Designing a nanobody against an SMI1/KNR4 family protein

The target is an SMI1/KNR4 family protein from Flavobacteriaceae.

Target sequence: MPFPLDMQYIDEAEQELGTRFPASFRNRMAHENGGEVATDDDEWILFPFFDRTDKKRISRTCNHIVLETQKAREWQGFPVEAVAIASNGLGDMLVLLPAEGDNTIWAQQFICGAMKVVKPK

Starting nanobody, numbered sequentially along the chain: QVQLQESGGGLVQAGGSLRLSCAASGITISSANMAWYRQTPGKQRERIAIIYTDGDTDYVDSVKGRFTISRDDAKNTMYLQMNSLIPEDTAVYYCNLLDLTDETVEEFWGRGTQVTVSS

Backbone model:
Amino acid sequence: MPFPLDMQYIDEAEQELGTRFPASFRNRMAHENGGEVATDDDEWILFPFFDRTDKKRISRTCNHIVLETQKAREWQGFPVEAVAIASNGLGDMLVLLPAEGDNTIWAQQFICGAMKVVKPK
Amino acid sequence: QVQLQESGGGLVQAGGSLRLSCAASGITISSANMAWYRQTPGKQRERIAIIYTDGDTDYVDSVKGRFTISRDDAKNTMYLQMNSLIPEDTAVYYCNLLDLTDETVEEFWGRGTQVTVSS
Repeated sequence: MPFPLDMQYIDEAEQELGTRFPASFRNRMAHENGGEVATDDDEWILFPFFDRTDKKRISRTCNHIVLETQKAREWQGFPVEAVAIASNGLGDMLVLLPAEGDNTIWAQQFICGAMKVVKPK
Repeated sequence: QVQLQESGGGLVQAGGSLRLSCAASGITISSANMAWYRQTPGKQRERIAIIYTDGDTDYVDSVKGRFTISRDDAKNTMYLQMNSLIPEDTAVYYCNLLDLTDETVEEFWGRGTQVTVSS
């Protein structure tokens, strides 16, 4: 089971990414940093925020949203400004896109506005 | 200079077994998370197994019960024992190391080794 998360680590990720997450996503991740979510036709494992509270949390959250987003942004065709938030274990990613520039009006619901990205050949 | 060297890949018939090794140099694995990824053409690298700094392991469902990740800190080497191989396991397998020293994350990759499972 993922641990609860201090909001300071979400704030740090937002600063590093230059964006804001929807309030529903922030609250969900503060309660449970990671875990499973479902979309219509798929199940996803959320990347955690990097939690440096202790050595165990560091080890368990090191594959975090910021790192995975940086890796995904190196892929050809990955949407500009997209943030990778989950994987489905088949190599696909779930991403959030900021609406209309730096506004984070992605949705009032946790995962609304997320999209699936398949790595191009 | 950090280097990760995979070995043990090759061609094997379905139902067979292989053992992959990843020898690290220039870095000590005992304070790192280590993982095996695999990649098929047109897809992202998929993490299939991880061994944490405390020795706990985790696997994706498609390999649970068939693959076992392990590490030998004295030899500075990680392993993946792959049993009951199926053609869908055909991929390039990559060693991954996340160095967690000083509360930052630095990631290193091996060059990959091909595993081909024939029916």

The structures and binding effects described here, however plausible, are computed and have not been measured.

Trial 1. The nanobody receives S31D in CDR1 and T53Y in CDR2, and the result scores above the starting sequence. S31 has no lasting contact with the target, whereas D31 forms a salt bridge with target K55. T53 hydrogen-bonds to target S59, while the larger Y53 lies against K55, K56 and S59, all in a target helix. Elsewhere, binder L100 loses contact with target I58. Both substitutions suit a lysine-rich surface: a carboxylate can pair with the charged tip of a lysine, and an aromatic ring can cover its hydrocarbon stem. The trial does not separate their contributions. Both are carried forward in the parent sequence, the best design so far.

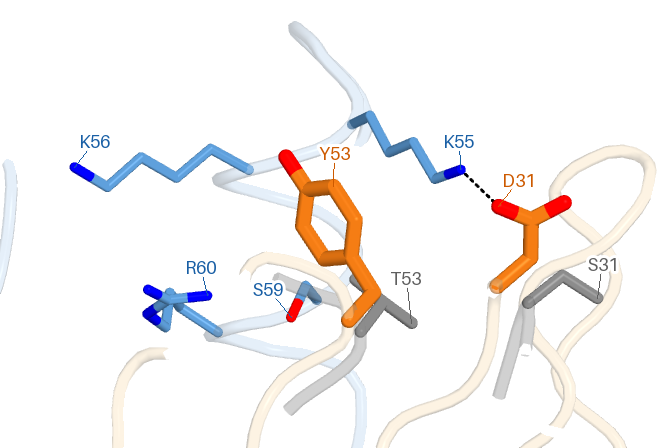
T53Y and S31D are shown with target K55, K56, S59 and R60, with old side chains in gray, new ones in orange and target residues in blue. These views use one predicted model apiece and draw its polar contacts as dashes; the discussion ignores those that don't recur across predictions.

Trial 2. With D54N in CDR2, the nanobody is far less likely to bind, by the model. In the parent sequence, D54 forms a salt bridge with target R60. Asparagine has nearly the same shape but no charge, and the variant cannot be placed on the target with confidence. The lost charge pairing probably contributes, although it may not account for the whole of so large a drop. D54 stays.

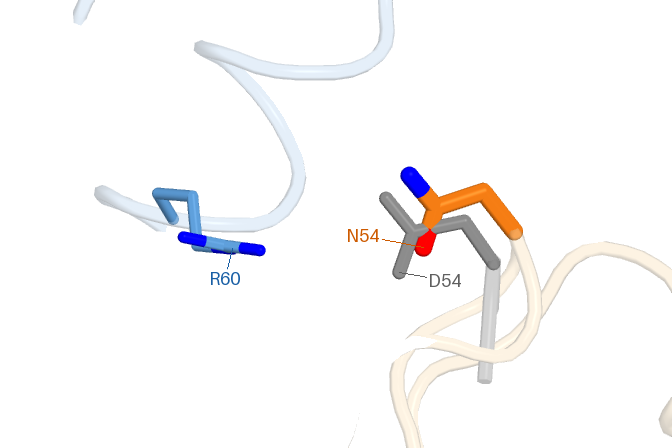
The binder's D54N mutation is shown with target R60.

Trial 3. Combining N33Q in CDR1 with Y53T and D56P in CDR2 gives a design that scores far below the parent sequence. Before the change, N33 hydrogen-bonds to both the backbone and the side chain of target S59, Y53 covers target K55, K56 and S59, and D56 pairs with target R60. Afterward there is no reliable model of the complex. Glutamine moves the amide farther out, threonine removes the ring, and proline removes a charge while constraining the loop. Any of these could be responsible, and none is kept.

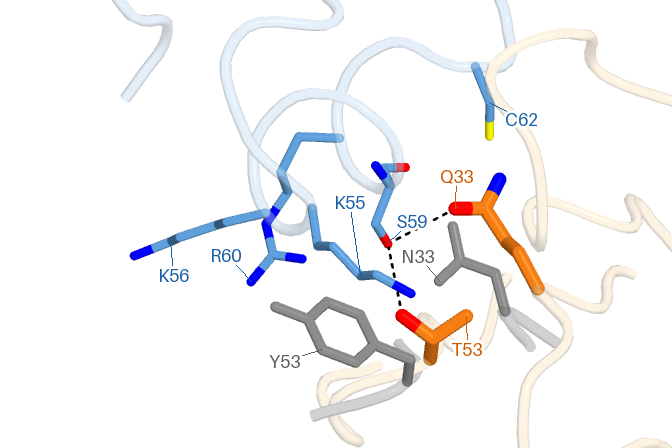
Y53T and N33Q appear alongside target K55, K56, S59, R60 and C62.

Trial 4. Y52K in CDR2 and E103V in CDR3 together make binding much less likely, by the model. Y52 rests against target S59 and R60 in the parent sequence, while E103 only grazes target F50. The variant's position on the target is too uncertain to assign new contacts. A lysine beside target R60 would bring like charges together, which is a plausible cause, but the effect of E103V is not tested separately. The parent sequence is unchanged.

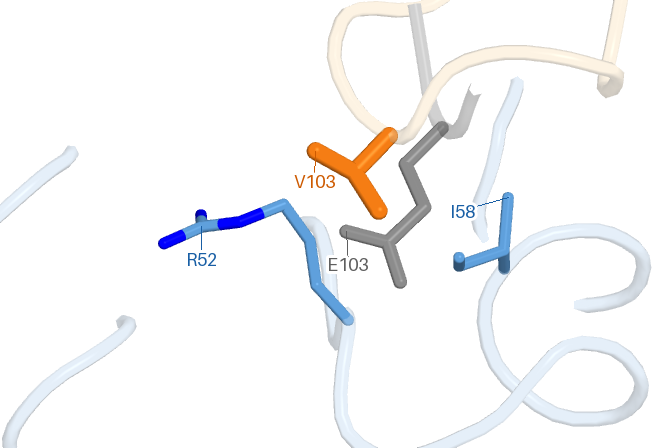
Binder mutation E103V is drawn with target R52 and I58.

Trial 5. The CDR2 pair Y52I and Y53D scores far below the parent sequence. The original tyrosines between them cover target K55, K56, S59 and R60, and without them the model finds no convincing arrangement of the complex. Aspartate might seem a natural partner for the nearby lysines, but neither it nor isoleucine offers the broad, flat face of a ring. The result suggests that an extra negative charge cannot make up for losing both aromatic side chains. Both mutations are discarded.

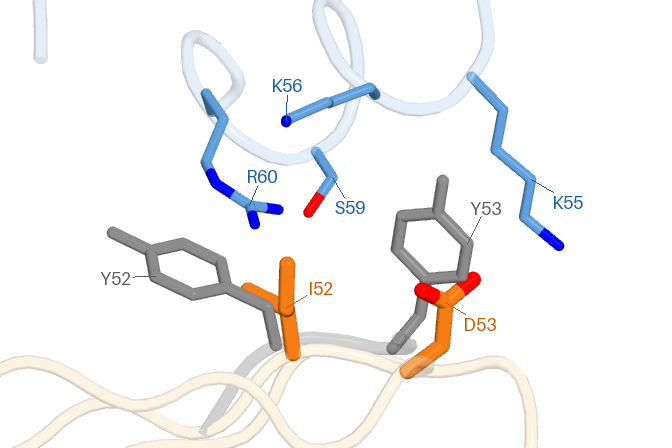
Y53D and Y52I, laid onto the earlier design's pose, are shown with target K55, K56, S59 and R60.

Trial 6. A variant carrying N33V in CDR1 and E107H in CDR3 is much less likely to bind, by the model. Valine cannot make the side-chain hydrogen bonds that N33 forms with target S59, and it only brushes that residue. H107 gives up the salt bridge from E107 to target K71 and makes only marginal contact with target C62 and L67. Specific polar interactions thus give way to glancing ones at separate sites, and either loss could explain the decline. N33 and E107 are retained.

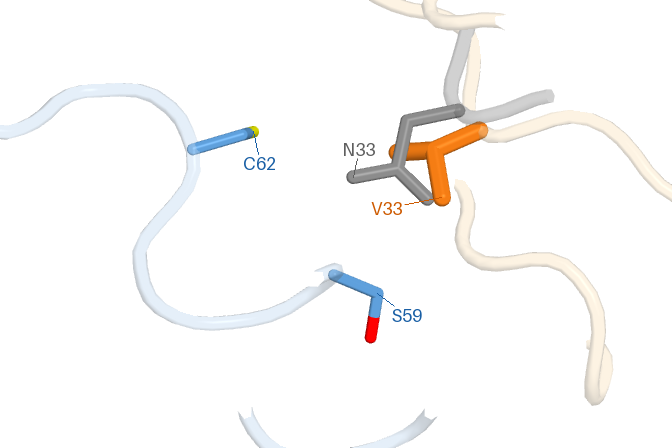
N33V on the binder is shown with target S59 and C62.

Trial 7. Y52F in CDR2, together with L98H and D102G in CDR3, scores above the parent sequence. F52 keeps a ring against target R60, though the tyrosine's contact with target S59 is no longer seen. H98 sits against target C62, as L98 did, and neither aspartate nor glycine at binder position 102 engages the target steadily. These contacts do not explain the gain, and no one mutation can be credited. All three enter the parent sequence.

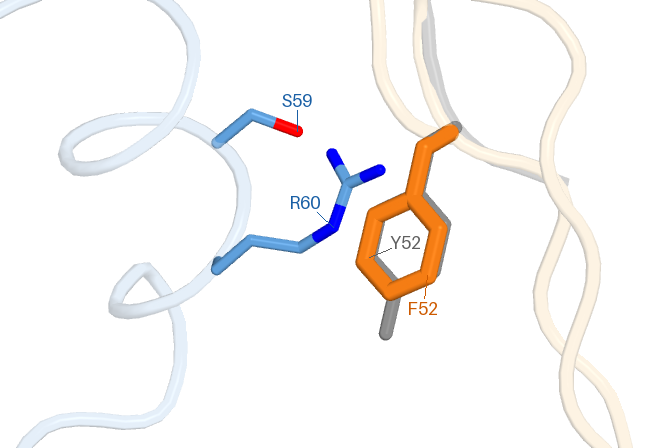
The binder's Y52F mutation is drawn with target S59 and R60.

Trial 8. When F52Y and Y53I in CDR2 are combined with T101S in CDR3, the design scores well below the parent sequence, a large loss. Y52 lies against target R60 just as F52 does, and binder position 101 makes no stable contact as either threonine or serine. The visible difference is at position 53, where tyrosine covers target K55, K56 and S59 but isoleucine only skims K55 and S59. This makes Y53I the leading suspect, without proving it. The set is dropped.

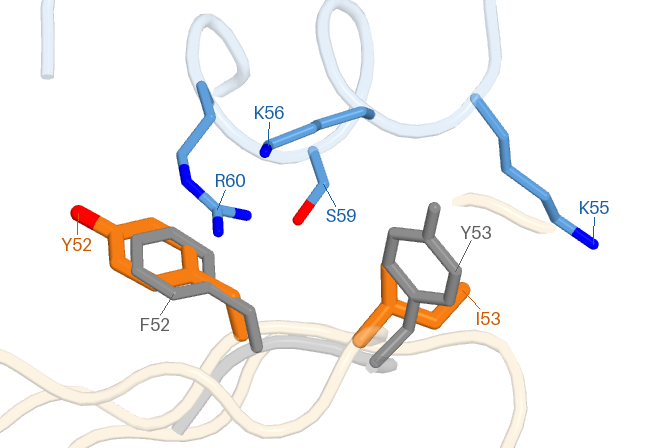
Y53I and F52Y are shown with target K55, K56, S59 and R60.

Trial 9. N33L in CDR1 with V105I in CDR3 leaves the nanobody far less likely to bind, by the model. L33 touches target C62 but loses the hydrogen bonds from N33 to target S59. I105 contacts target F50 and C62, as V105 does. In the binder's framework, E46 gains hydrogen bonds to target S87 and the backbone of target G91, which evidently do not compensate. Leucine is close to asparagine in size, so the missing amide is a reasonable explanation, although V105I may share the cost. Neither mutation is kept.

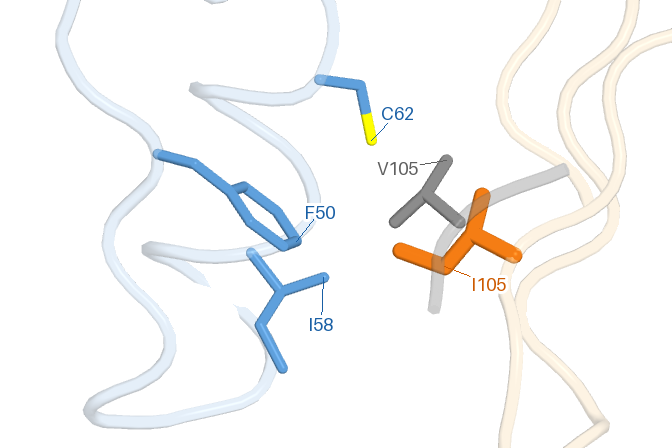
Binder mutation V105I appears with target F50, I58 and C62.

Trial 10. Three CDR2 mutations, Y53F, D54K and D56E, produce a design that scores far below the parent sequence. F53 still lies against target K55 and S59 but loses target K56, and E56 preserves the salt bridge with target R60. K54, in contrast, loses the bridge that D54 makes to R60 and finds no steady partner. Reversing a charge beside a positive surface is the most likely source of harm, though the two conservative changes cannot be cleared. The parent sequence stands.

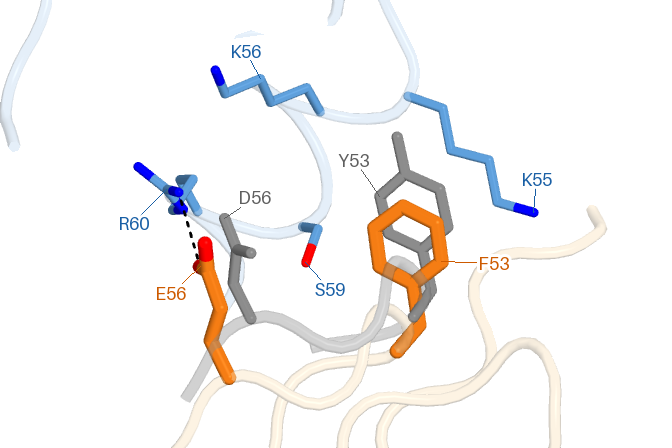
Y53F and D56E are drawn with target K55, K56, S59 and R60.

Trial 11. On its own, D54G scores below the parent sequence. Glycine has no side chain with which to reach target R60, so that salt bridge disappears. Binder D31 also loses its bridge to target K55, and binder Y53 loses contact with target K56 and S59. D54 may therefore help to position its neighbors as well as supplying a charge, or glycine may simply loosen the loop. The mutation is not kept.

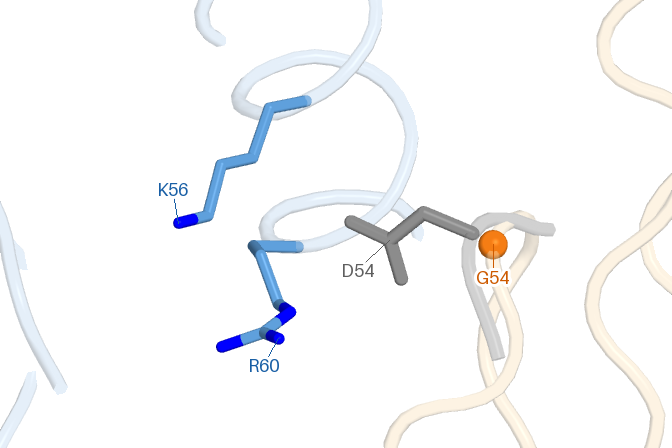
D54G on the binder is shown with target K56 and R60.

Trial 12. Y53I, now made alone, renders the nanobody less likely to bind, by the model. Isoleucine keeps the tyrosine's contact with target S59 but not those with target K55 and K56. Binder D31 loses its salt bridge with K55, while binder N33 gains contact with target C62. A short, branched side chain appears unable to span the lysines as the ring does. The drop is smaller than in trial 8, so Y53I probably explains only part of that result. Y53 remains.

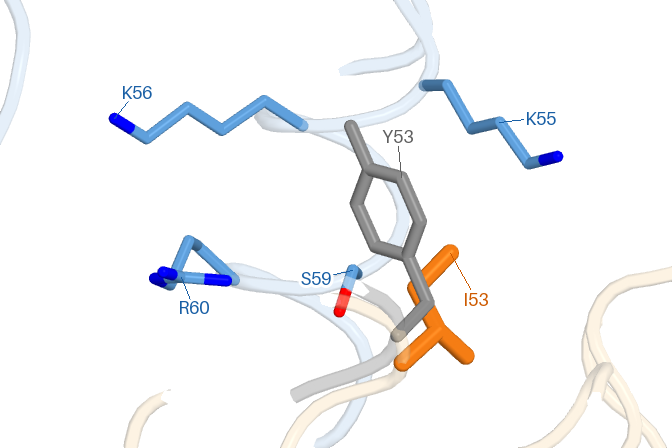
The binder's Y53I mutation appears with target K55, K56, S59 and R60.

Trial 13. The D54S variant scores below the parent sequence. Serine is small and polar, but it forms no lasting contact in place of the salt bridge to target R60. No other contact is seen to change, which makes this fairly direct support for the value of the charge pair. Aspartate is retained.

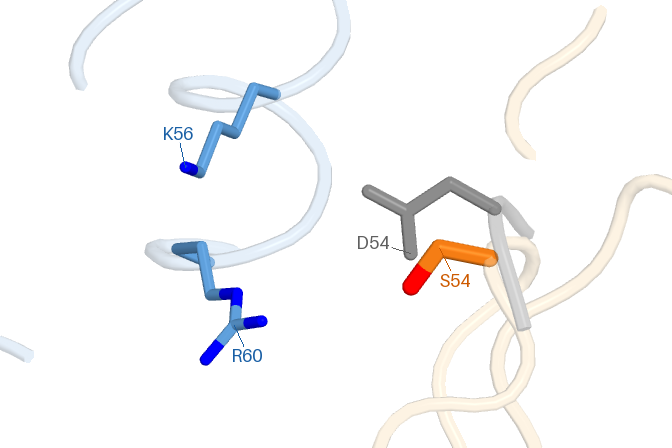
Binder mutation D54S is drawn with target K56 and R60.

Trial 14. Restoring the CDR2 tyrosine with F52Y gives a design that scores about level with the parent sequence. Y52 contacts target S59 as well as R60, while framework residue K43 of the binder loses a hydrogen bond to the backbone of target L90. Either ring seems to serve here, with the hydroxyl making little difference. This suggests that the gain in trial 7 owes more to L98H, D102G or both than to Y52F. The parent sequence keeps F52.

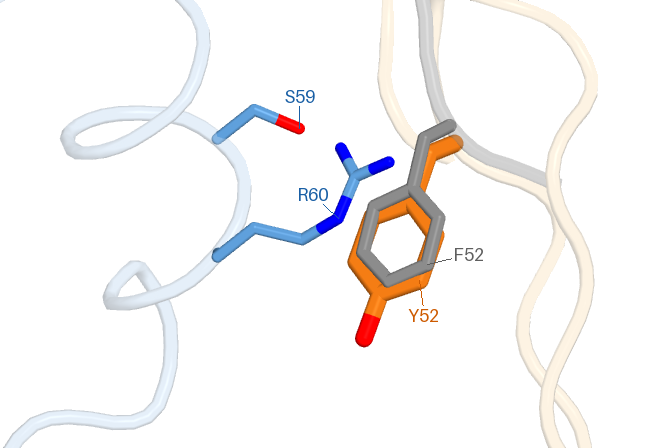
F52Y on the binder is shown with target S59 and R60.

Trial 15. With D54V, binding is less likely, by the model. Valine makes only faint contact with target R60 where aspartate forms a salt bridge, and binder Y53 loses target K56. The binder's framework contacts also shift: Q44 trades target G91 for A72, and E46 gains hydrogen bonds to target S87 and the backbone of G91. Every replacement tried at position 54 removes the negative charge and fares worse, so the pairing with R60 probably matters. The contacts do not reveal why asparagine costs more than glycine, serine or valine. D54 stays.

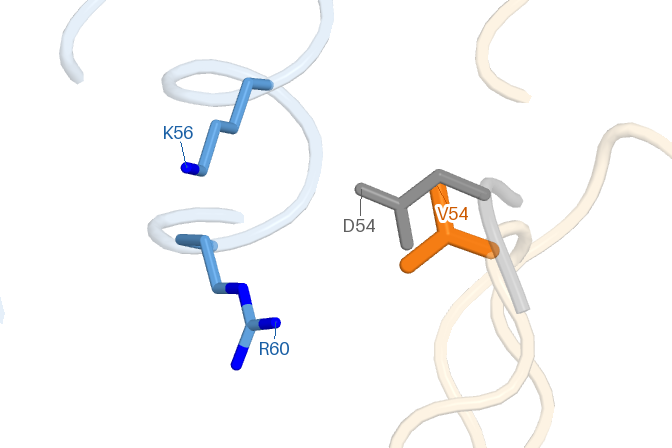
The binder's D54V mutation appears with target K56 and R60.

Trial 16. E106P in CDR3 scores above the parent sequence. Neither the glutamate nor the proline has a steady contact with the target, and neighboring binder residue V105 loses its contacts with target F50 and C62. The interface therefore offers no clear explanation. Proline restricts the backbone and might stabilize a favorable loop shape, but this is conjecture. The mutation is carried forward.

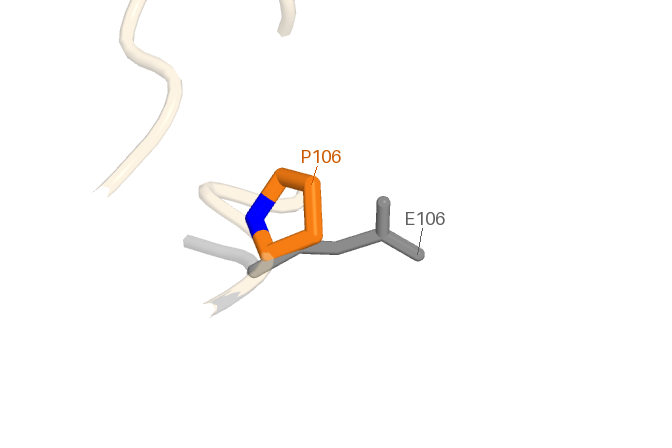
Binder mutation E106P is shown with no target residue close enough to be drawn.

The best design overall is that of trial 16, which carries S31D, Y52F, T53Y, L98H, D102G and E106P. It scores far above the starting nanobody, and its interface is predicted with confidence.

Final sequence: QVQLQESGGGLVQAGGSLRLSCAASGITISDANMAWYRQTPGKQRERIAIIFYDGDTDYVDSVKGRFTISRDDAKNTMYLQMNSLIPEDTAVYYCNLHDLTGETVPEFWGRGTQVTVSS

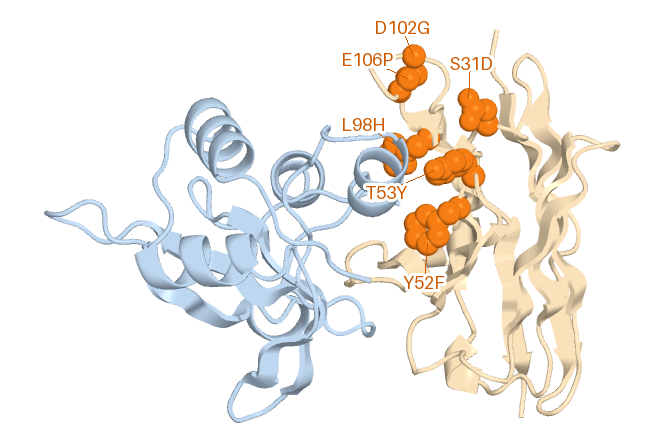
The whole final complex is shown with the target in pale blue, the binder in pale orange and the side chains that differ from the start as orange spheres.

Against this target, the predictions favor a binder that meets the positively charged helical patch of K55, K56, S59 and R60 with acidic and aromatic side chains. On the binder, D31 pairs with target K55, while D54 and D56 pair with target R60. Position 53 does best with tyrosine, lying across target K55, K56 and S59, and position 52 accepts either phenylalanine or tyrosine against R60. Asparagine at binder position 33 supplies hydrogen bonds to target S59. Single mutations directly support D54 and Y53, whereas the evidence for D31, N33 and D56 comes from contacts and combined changes.

Beyond this patch, binder H98 contacts target C62, L100 contacts target S59, and E107 pairs with target K71. The binder's framework residues K43, Q44 and E46 meet target W75 and the stretch from G89 to M93, although no trial mutates them. The predictions also favor proline at binder position 106, for reasons the contacts leave open. They disfavor removing the charge at position 54 or replacing the ring at 53 with isoleucine. Less certainly, they also argue against lysine near target R60, losing the ring at position 52, and replacing N33 with a longer or nonpolar side chain.